Student: A phenylalanine near the tail of a TonB C-terminal domain-containing protein from Sphingobium phenoxybenzoativorans forms a site with a nearby helix. How does this nanobody meet it?

Target: MRYQLALLATFAIPSFACAQTLPPMPTSLESTERLTLPKAARTTAMSSLKGFAAIERGKCKTPVSVQNKLSTVSVPMFVLVSGTGNVSKIVPLNTDCPGLDTVAATEQLRMMKGNTPVPADGQPHWYWTTLDFSVEFQG

Starting nanobody: QVQLQESGGGLVQAGGSLRLSCAASGSISGFSFITWYRQAPGKQREWVATMFGSGRLMYASSVEGRFTLSRDNAKNTVYLQMNSLKPEDTAVYYCNLDLGDENYWGQGTQVTVSS

Predicted starting complex, target first:
Amino acid sequence: MRYQLALLATFAIPSFACAQTLPPMPTSLESTERLTLPKAARTTAMSSLKGFAAIERGKCKTPVSVQNKLSTVSVPMFVLVSGTGNVSKIVPLNTDCPGLDTVAATEQLRMMKGNTPVPADGQPHWYWTTLDFSVEFQG
Amino acid sequence: QVQLQESGGGLVQAGGSLRLSCAASGSISGFSFITWYRQAPGKQREWVATMFGSGRLMYASSVEGRFTLSRDNAKNTVYLQMNSLKPEDTAVYYCNLDLGDENYWGQGTQVTVSS
């Protein structure tokens, strides 16, 4: 059989990717590059409903901005992107509302599916961004 | 698993009223939110109104003052009272139930408002 060694040898090499040391999480937004998605994306209406429901269920003190009857909550986060343009970590920075943080991380991952920048130097890179969730309350 | 059934749609003249019902096959206590959407032919689905589990209500600006949400927990049913109907309200109306971990859609009910 002419293929015996080639198939077995190539299967044993995938461990190289697991050996990479990730950069430490940033300590400030000022020193961290703002994330720019290749294609513009926005939170969905459904994700905004889930976000506000999480705030109400958790009785969170998260600041809500109101302008022209539009209630908006913003969730800043750090995002780690691999050198090949894959999402490695999403770290929401809302200290008050775990349910909202979960919604924000889920929505950010959805927005980045097939839509993640490749770091220019080919190395893992931390970015920051903010997601806005908005609903129009009437009452 | 929860199933939702919308009812109460039909044909009505402009200025008329209809009450839509969204009946759940199981208890809706502890829900996260219940939302009505509508979709007119050739249009994207449009948000209409939401009831949060807290009881807080939201309405799209196009329906505010004309549409009212309510619920009957004993019947596991949410209602959308639609008054002062306009031809622009013509659509299939869907209810959506979110329980936090799970999200369910009904099959829709047709509302047709003639001028």

Tutor: Its CDR2 covers the target's Phe137 and reaches the helix, where CDR1 also rests. Salt bridges join binder Arg56 to target Glu56 and binder Asp98 to target Lys50. Numbering is sequential along each chain, with no antibody scheme. All structures and binding outcomes here are computed predictions, not measurements. Each mutant is compared with the reference, the best design so far.

Student: What do R56N and D98V do to complex formation?

Tutor: It is predicted to be strongly disfavoured. The swaps remove the binder's charge from both salt bridges, and no reliable complex emerges. Those pairings probably matter, though their shares can't be separated.

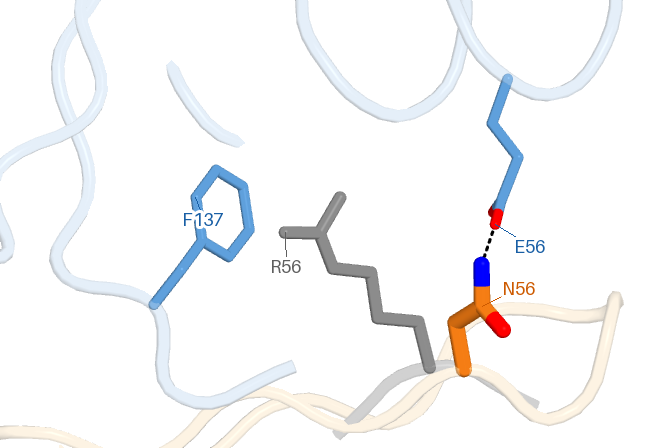
R56N beside target Glu56 and Phe137, with the old side chain gray, the new one orange and target residues blue. The close-ups each come from a single predicted structure, whose polar contacts are dashed; the text counts only contacts that most of the models share.

Student: Is the mutant with I34M and M58F worth pursuing?

Tutor: No, predicted binding is worse. Binder position 34 makes no lasting contact either way. Binder Met58 lies against target Val135 and Phe137, whereas phenylalanine keeps only Phe137, so a rigid ring may fit less well.

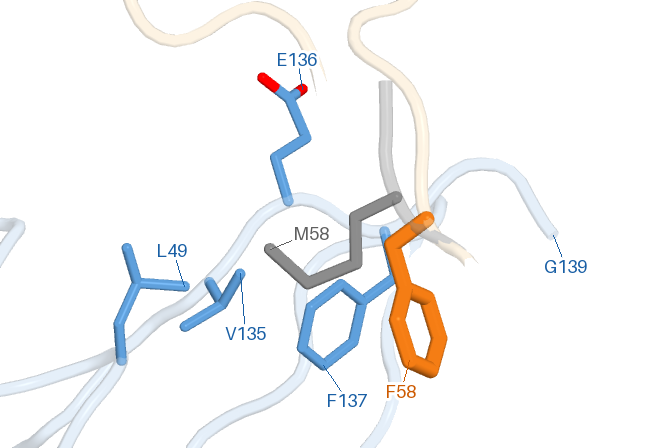
M58F near target Leu49, Val135 and Phe137.

Student: Is binding worse or better with D98E and N103L?

Tutor: Far worse, as modelled, with no dependable placement. Binder Asp98 pairs with target Lys50, while binder Asn103 only grazes target Met46 and Lys50. Glutamate keeps the charge, so its extra length or the new leucine may be responsible.

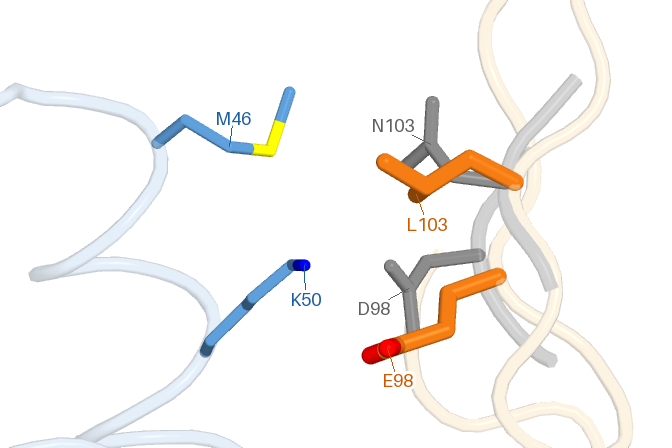
D98E and N103L near target Met46 and Lys50.

Student: How do F52W and N96S affect complex formation?

Tutor: The prediction goes heavily against it. Binder Phe52 nestles among target Phe52, Ala53, Glu56 and Phe137, while binder Asn96 just brushes target Met46. Tryptophan may be too large, but there is no trustworthy structure to check.

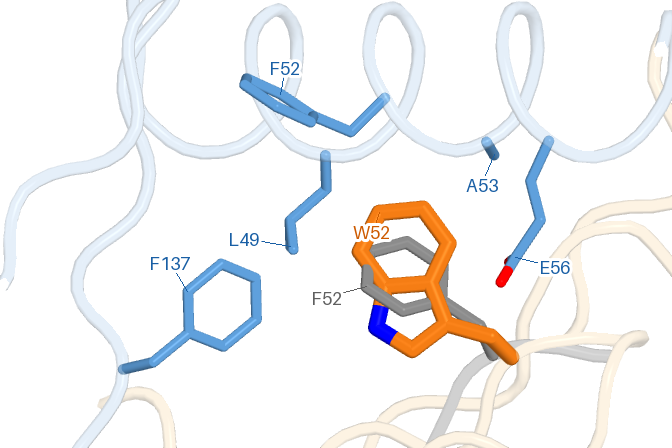
F52W among target Phe52, Ala53, Glu56 and Phe137.

Student: Is M58V worth pursuing?

Tutor: Yes, it is predicted to bind better and becomes the reference. Valine keeps target Val135 and Phe137 and adds Leu49, which binder Trp47 and Phe52 now reach too, although binder Phe33 loses it. A compact, branched side chain seems to let these nonpolar surfaces settle together.

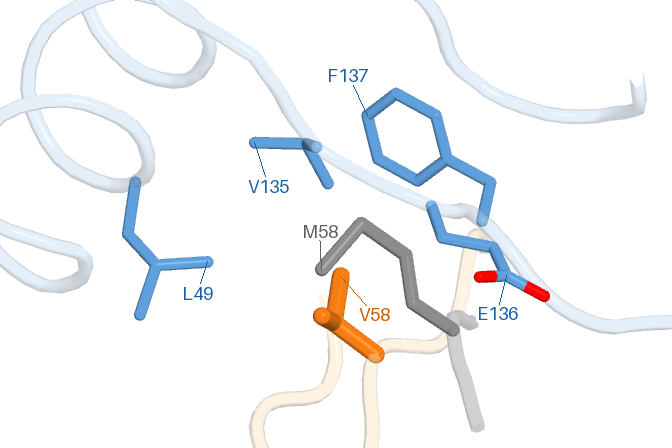
M58V with target Leu49, Val135 and Phe137.

Student: Is binding worse or better with F52L and L57K?

Tutor: Better, by prediction, and both carry forward. Binder Leu52 gives up target Leu49 but keeps the ring's other partners. Binder Lys57 extends backbone-to-backbone hydrogen bonding from target Gln138 to Gly139, and binder Tyr59 gains a backbone hydrogen bond to Gln138. Binder Glu64 also no longer sits near the like-charged target Glu136. A better alignment along the tail could explain the gain, though neither swap is isolated.

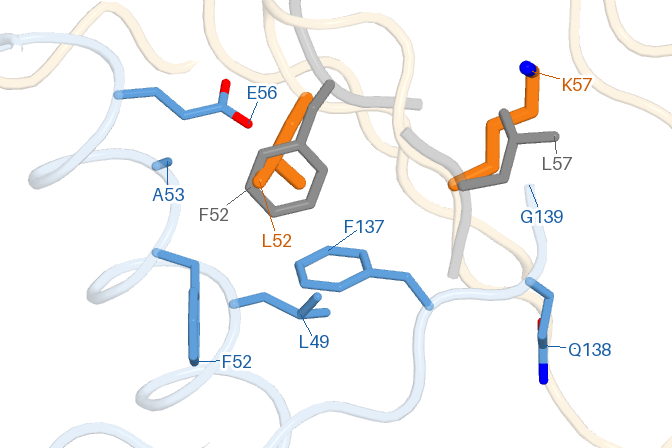
F52L and L57K with target Phe52, Phe137, Gln138 and Gly139.

Student: What does T50Y do to complex formation?

Tutor: It is computed to be much less favourable. Both side chains touch target Leu49, but with tyrosine, binder Phe33 loses target Met46, Leu49 and Lys50. The large ring probably pushes CDR1 off the helix.

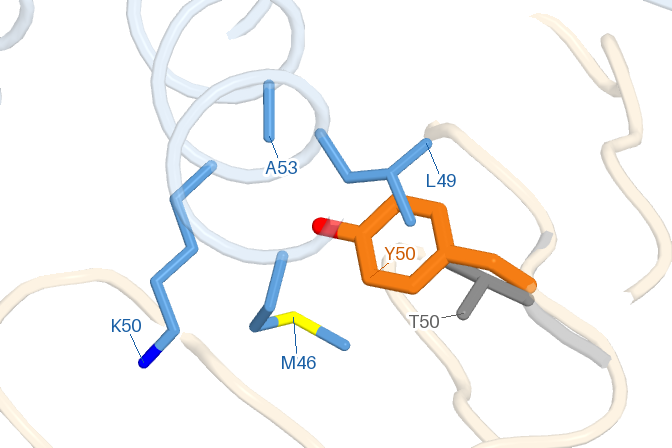
T50Y facing target Met46, Leu49, Lys50 and Ala53.

Student: Does T35I with L99K merit pursuing?

Tutor: No, expected binding is far worse. Binder Ile35 picks up target Met46, but binder Phe33 loses Met46 and Leu49. Backbone hydrogen bonds from binder positions 98 and 99 to target Arg57 also vanish. Crowding by isoleucine and repulsion between lysine and arginine are both plausible.

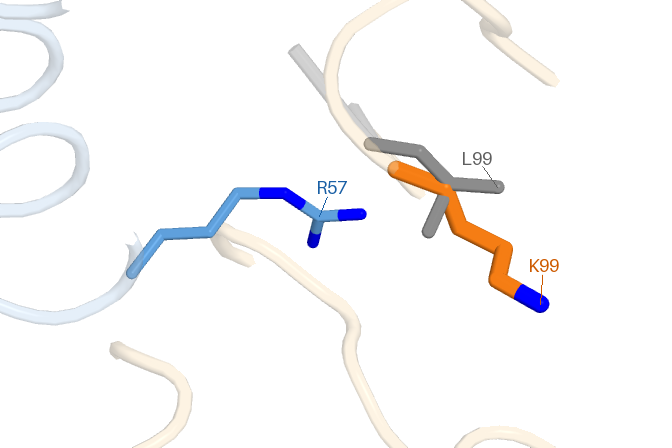
L99K beside target Arg57.

Student: Worse or better with F33M and T50V?

Tutor: Predicted binding is better, making this the reference. Binder Met33 holds target Leu49, Lys50 and Ala53, though not Met46. Binder Val50 stays on target Leu49, and binder Trp47 gains target Ala45. Valine replaces threonine's hydroxyl with a methyl, which should suit a leucine neighbour, but flexible methionine may contribute too.

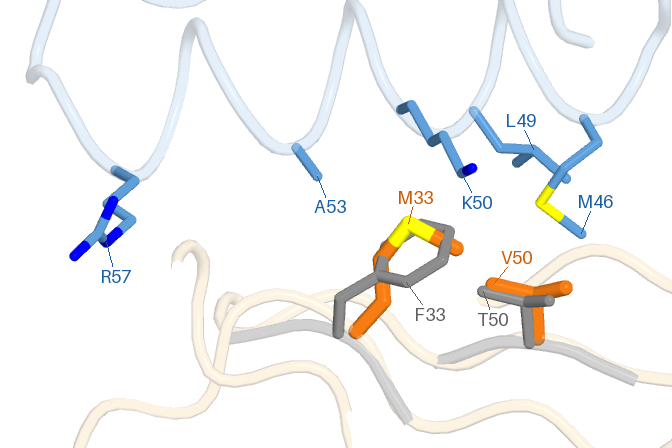
F33M and T50V against target Leu49, Lys50 and Ala53.

Student: How do S32T and L99D affect complex formation?

Tutor: They are predicted to leave it about the same, so the reference stands. Binder Thr32 sits more snugly on target Ala53, binder position 99 still skims target Arg57, and binder Asp101 gains a salt bridge to that arginine. These additions bring no evident benefit.

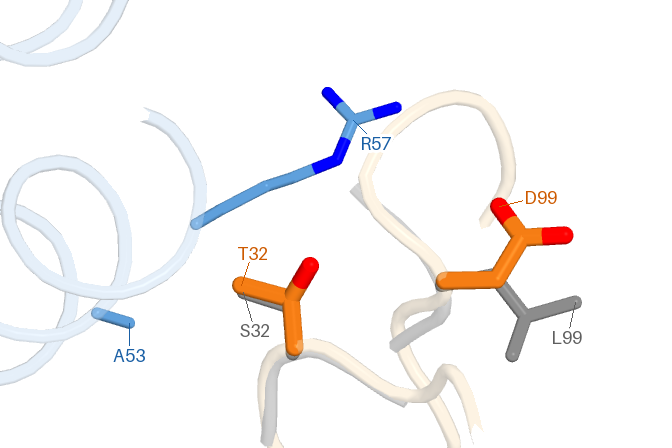
S32T and L99D near target Ala53 and Arg57.

Student: Is K57R worth pursuing?

Tutor: Not for binding, which is modelled as essentially unchanged. The hydrogen bonds to target Gln138 and Gly139 use the backbone, which either residue supplies.

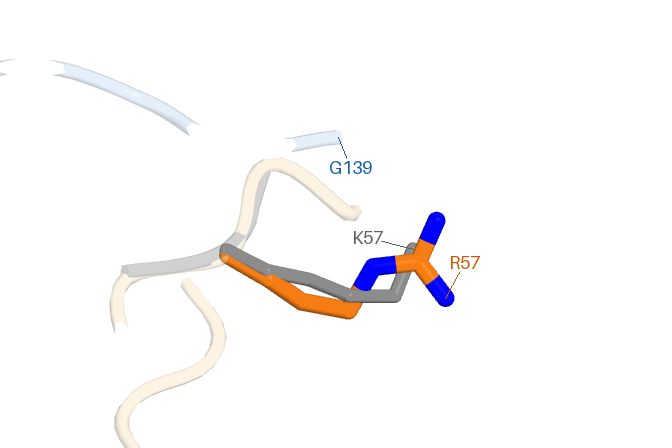
K57R beside target Gly139.

Student: Is binding worse or better with L52F and G55S?

Tutor: Worse, in the prediction. Phenylalanine keeps leucine's partners and binder position 55 still hardly reaches target Gly139, but binder Ser54 loses its hydrogen bonds to target Glu56. The bigger ring or the loss of glycine's flexibility may distort the turn.

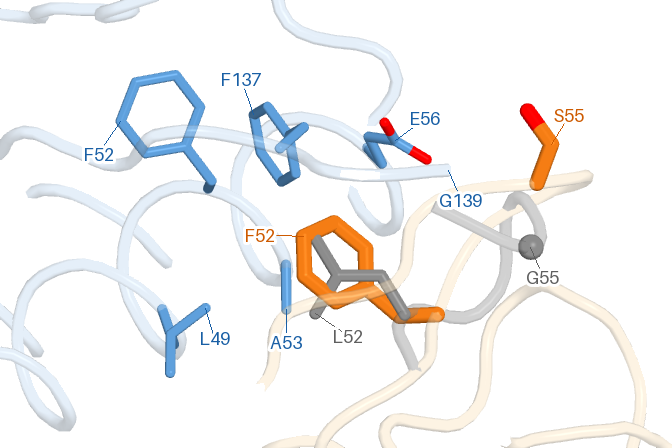
L52F and G55S near target Phe52, Glu56, Phe137 and Gly139.

Student: What happens to complex formation with S54R and Y59M?

Tutor: Little change is predicted. Binder Arg54 trades serine's side-chain hydrogen bond for packing against target Glu56, keeping the backbone bond. Binder Met59 holds target Gln138 as tyrosine does, so the ring seems dispensable.

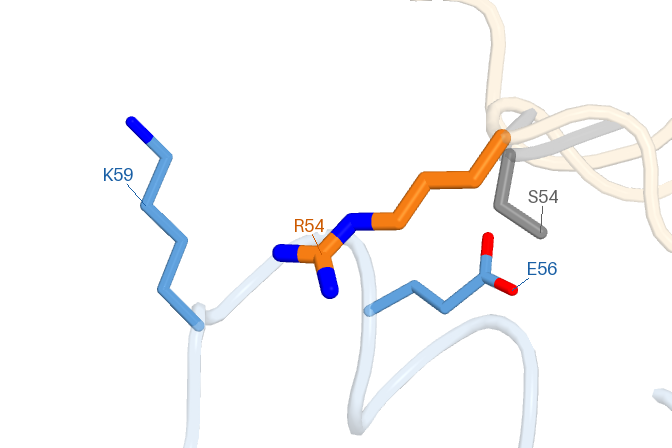
S54R near target Glu56 and Lys59.

Student: Is R56V with L99I worth pursuing?

Tutor: No, computed binding is worse. Binder Val56 still touches target Phe137 but cannot form the salt bridge to Glu56, and binder Lys57 loses its backbone bonds to the tail. Binder position 99 stays marginal, so losing arginine is the likelier cause.

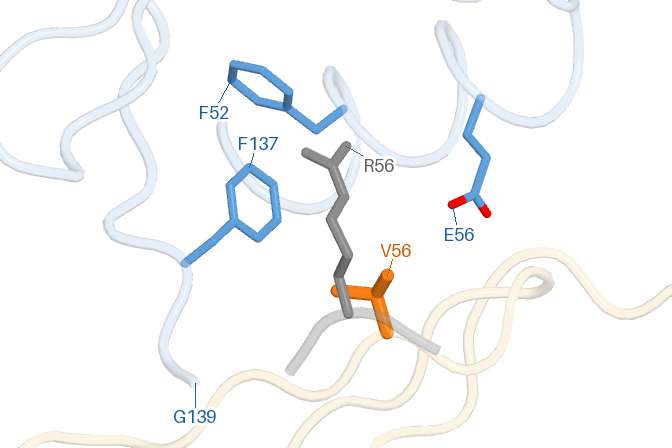
R56V among target Phe52, Glu56, Phe137 and Gly139.

Student: Worse or better with Y59K and G100A?

Tutor: Neither; predicted binding is about level. Binder Lys59 keeps the backbone bond and packing with target Gln138, and binder position 100 remains at the fringe of target Arg57. Binder Val58 and Glu64 lose their packing with target Phe137 and Gln138 respectively, at no apparent cost.

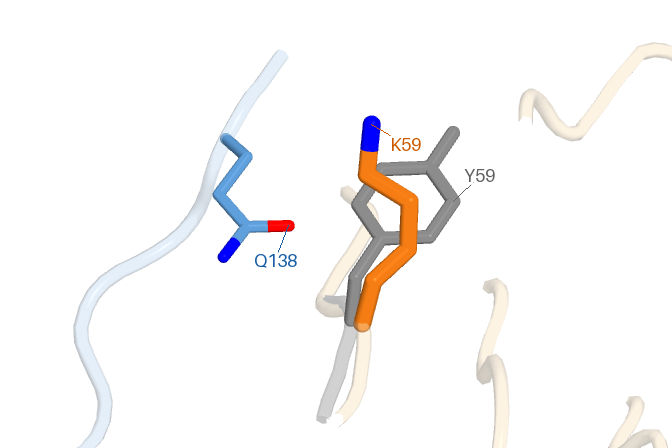
Y59K beside target Gln138.

Student: What do T35S and L52W do to complex formation?

Tutor: It is predicted to be strongly disfavoured. Binder position 35 loses its faint touch on target Met46. Tryptophan keeps leucine's partners and adds target Leu49, even hydrogen bonding to its backbone. The contacts don't explain the drop, though strain from the bulk is possible.

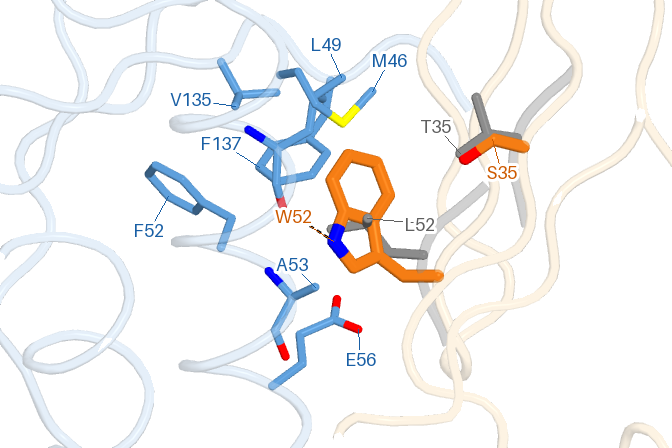
L52W and T35S with target Met46, Leu49, Phe52 and Phe137.

Student: Which design comes out best overall?

Tutor: The one carrying F33M, T50V, F52L, L57K and M58V. It is predicted to bind far better than the start, with a confidently modelled interface.

Its sequence: QVQLQESGGGLVQAGGSLRLSCAASGSISGFSMITWYRQAPGKQREWVAVMLGSGRKVYASSVEGRFTLSRDNAKNTVYLQMNSLKPEDTAVYYCNLDLGDENYWGQGTQVTVSS

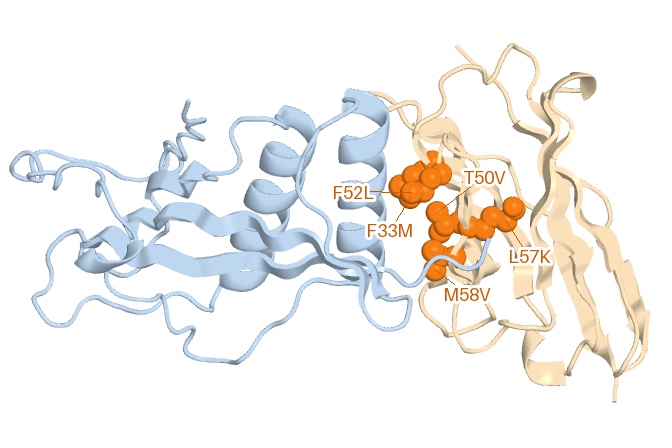
The final complex, with the target pale blue, the binder pale orange and side chains that differ from the start as orange spheres.

Student: So what does this target want from a binder?

Tutor: The predictions favour moderately sized nonpolar side chains over target Leu49, Phe52, Ala53 and Phe137: the binder's Met33, Val50, Leu52 and Val58, flanked by framework Trp47. Among the gains, only Val58 is isolated.

They also favour keeping binder Arg56 paired with target Glu56, and the backbone of binder positions 57 and 59 bonded to the target's tail. Side chains at binder positions 54, 57 and 59 appear more forgiving.

They argue against tyrosine at binder position 50 and, on the evidence of paired swaps, against aromatic rings at 52 or 58 and replacing Asp98. Fit appears to count for more than added bulk or extra contacts.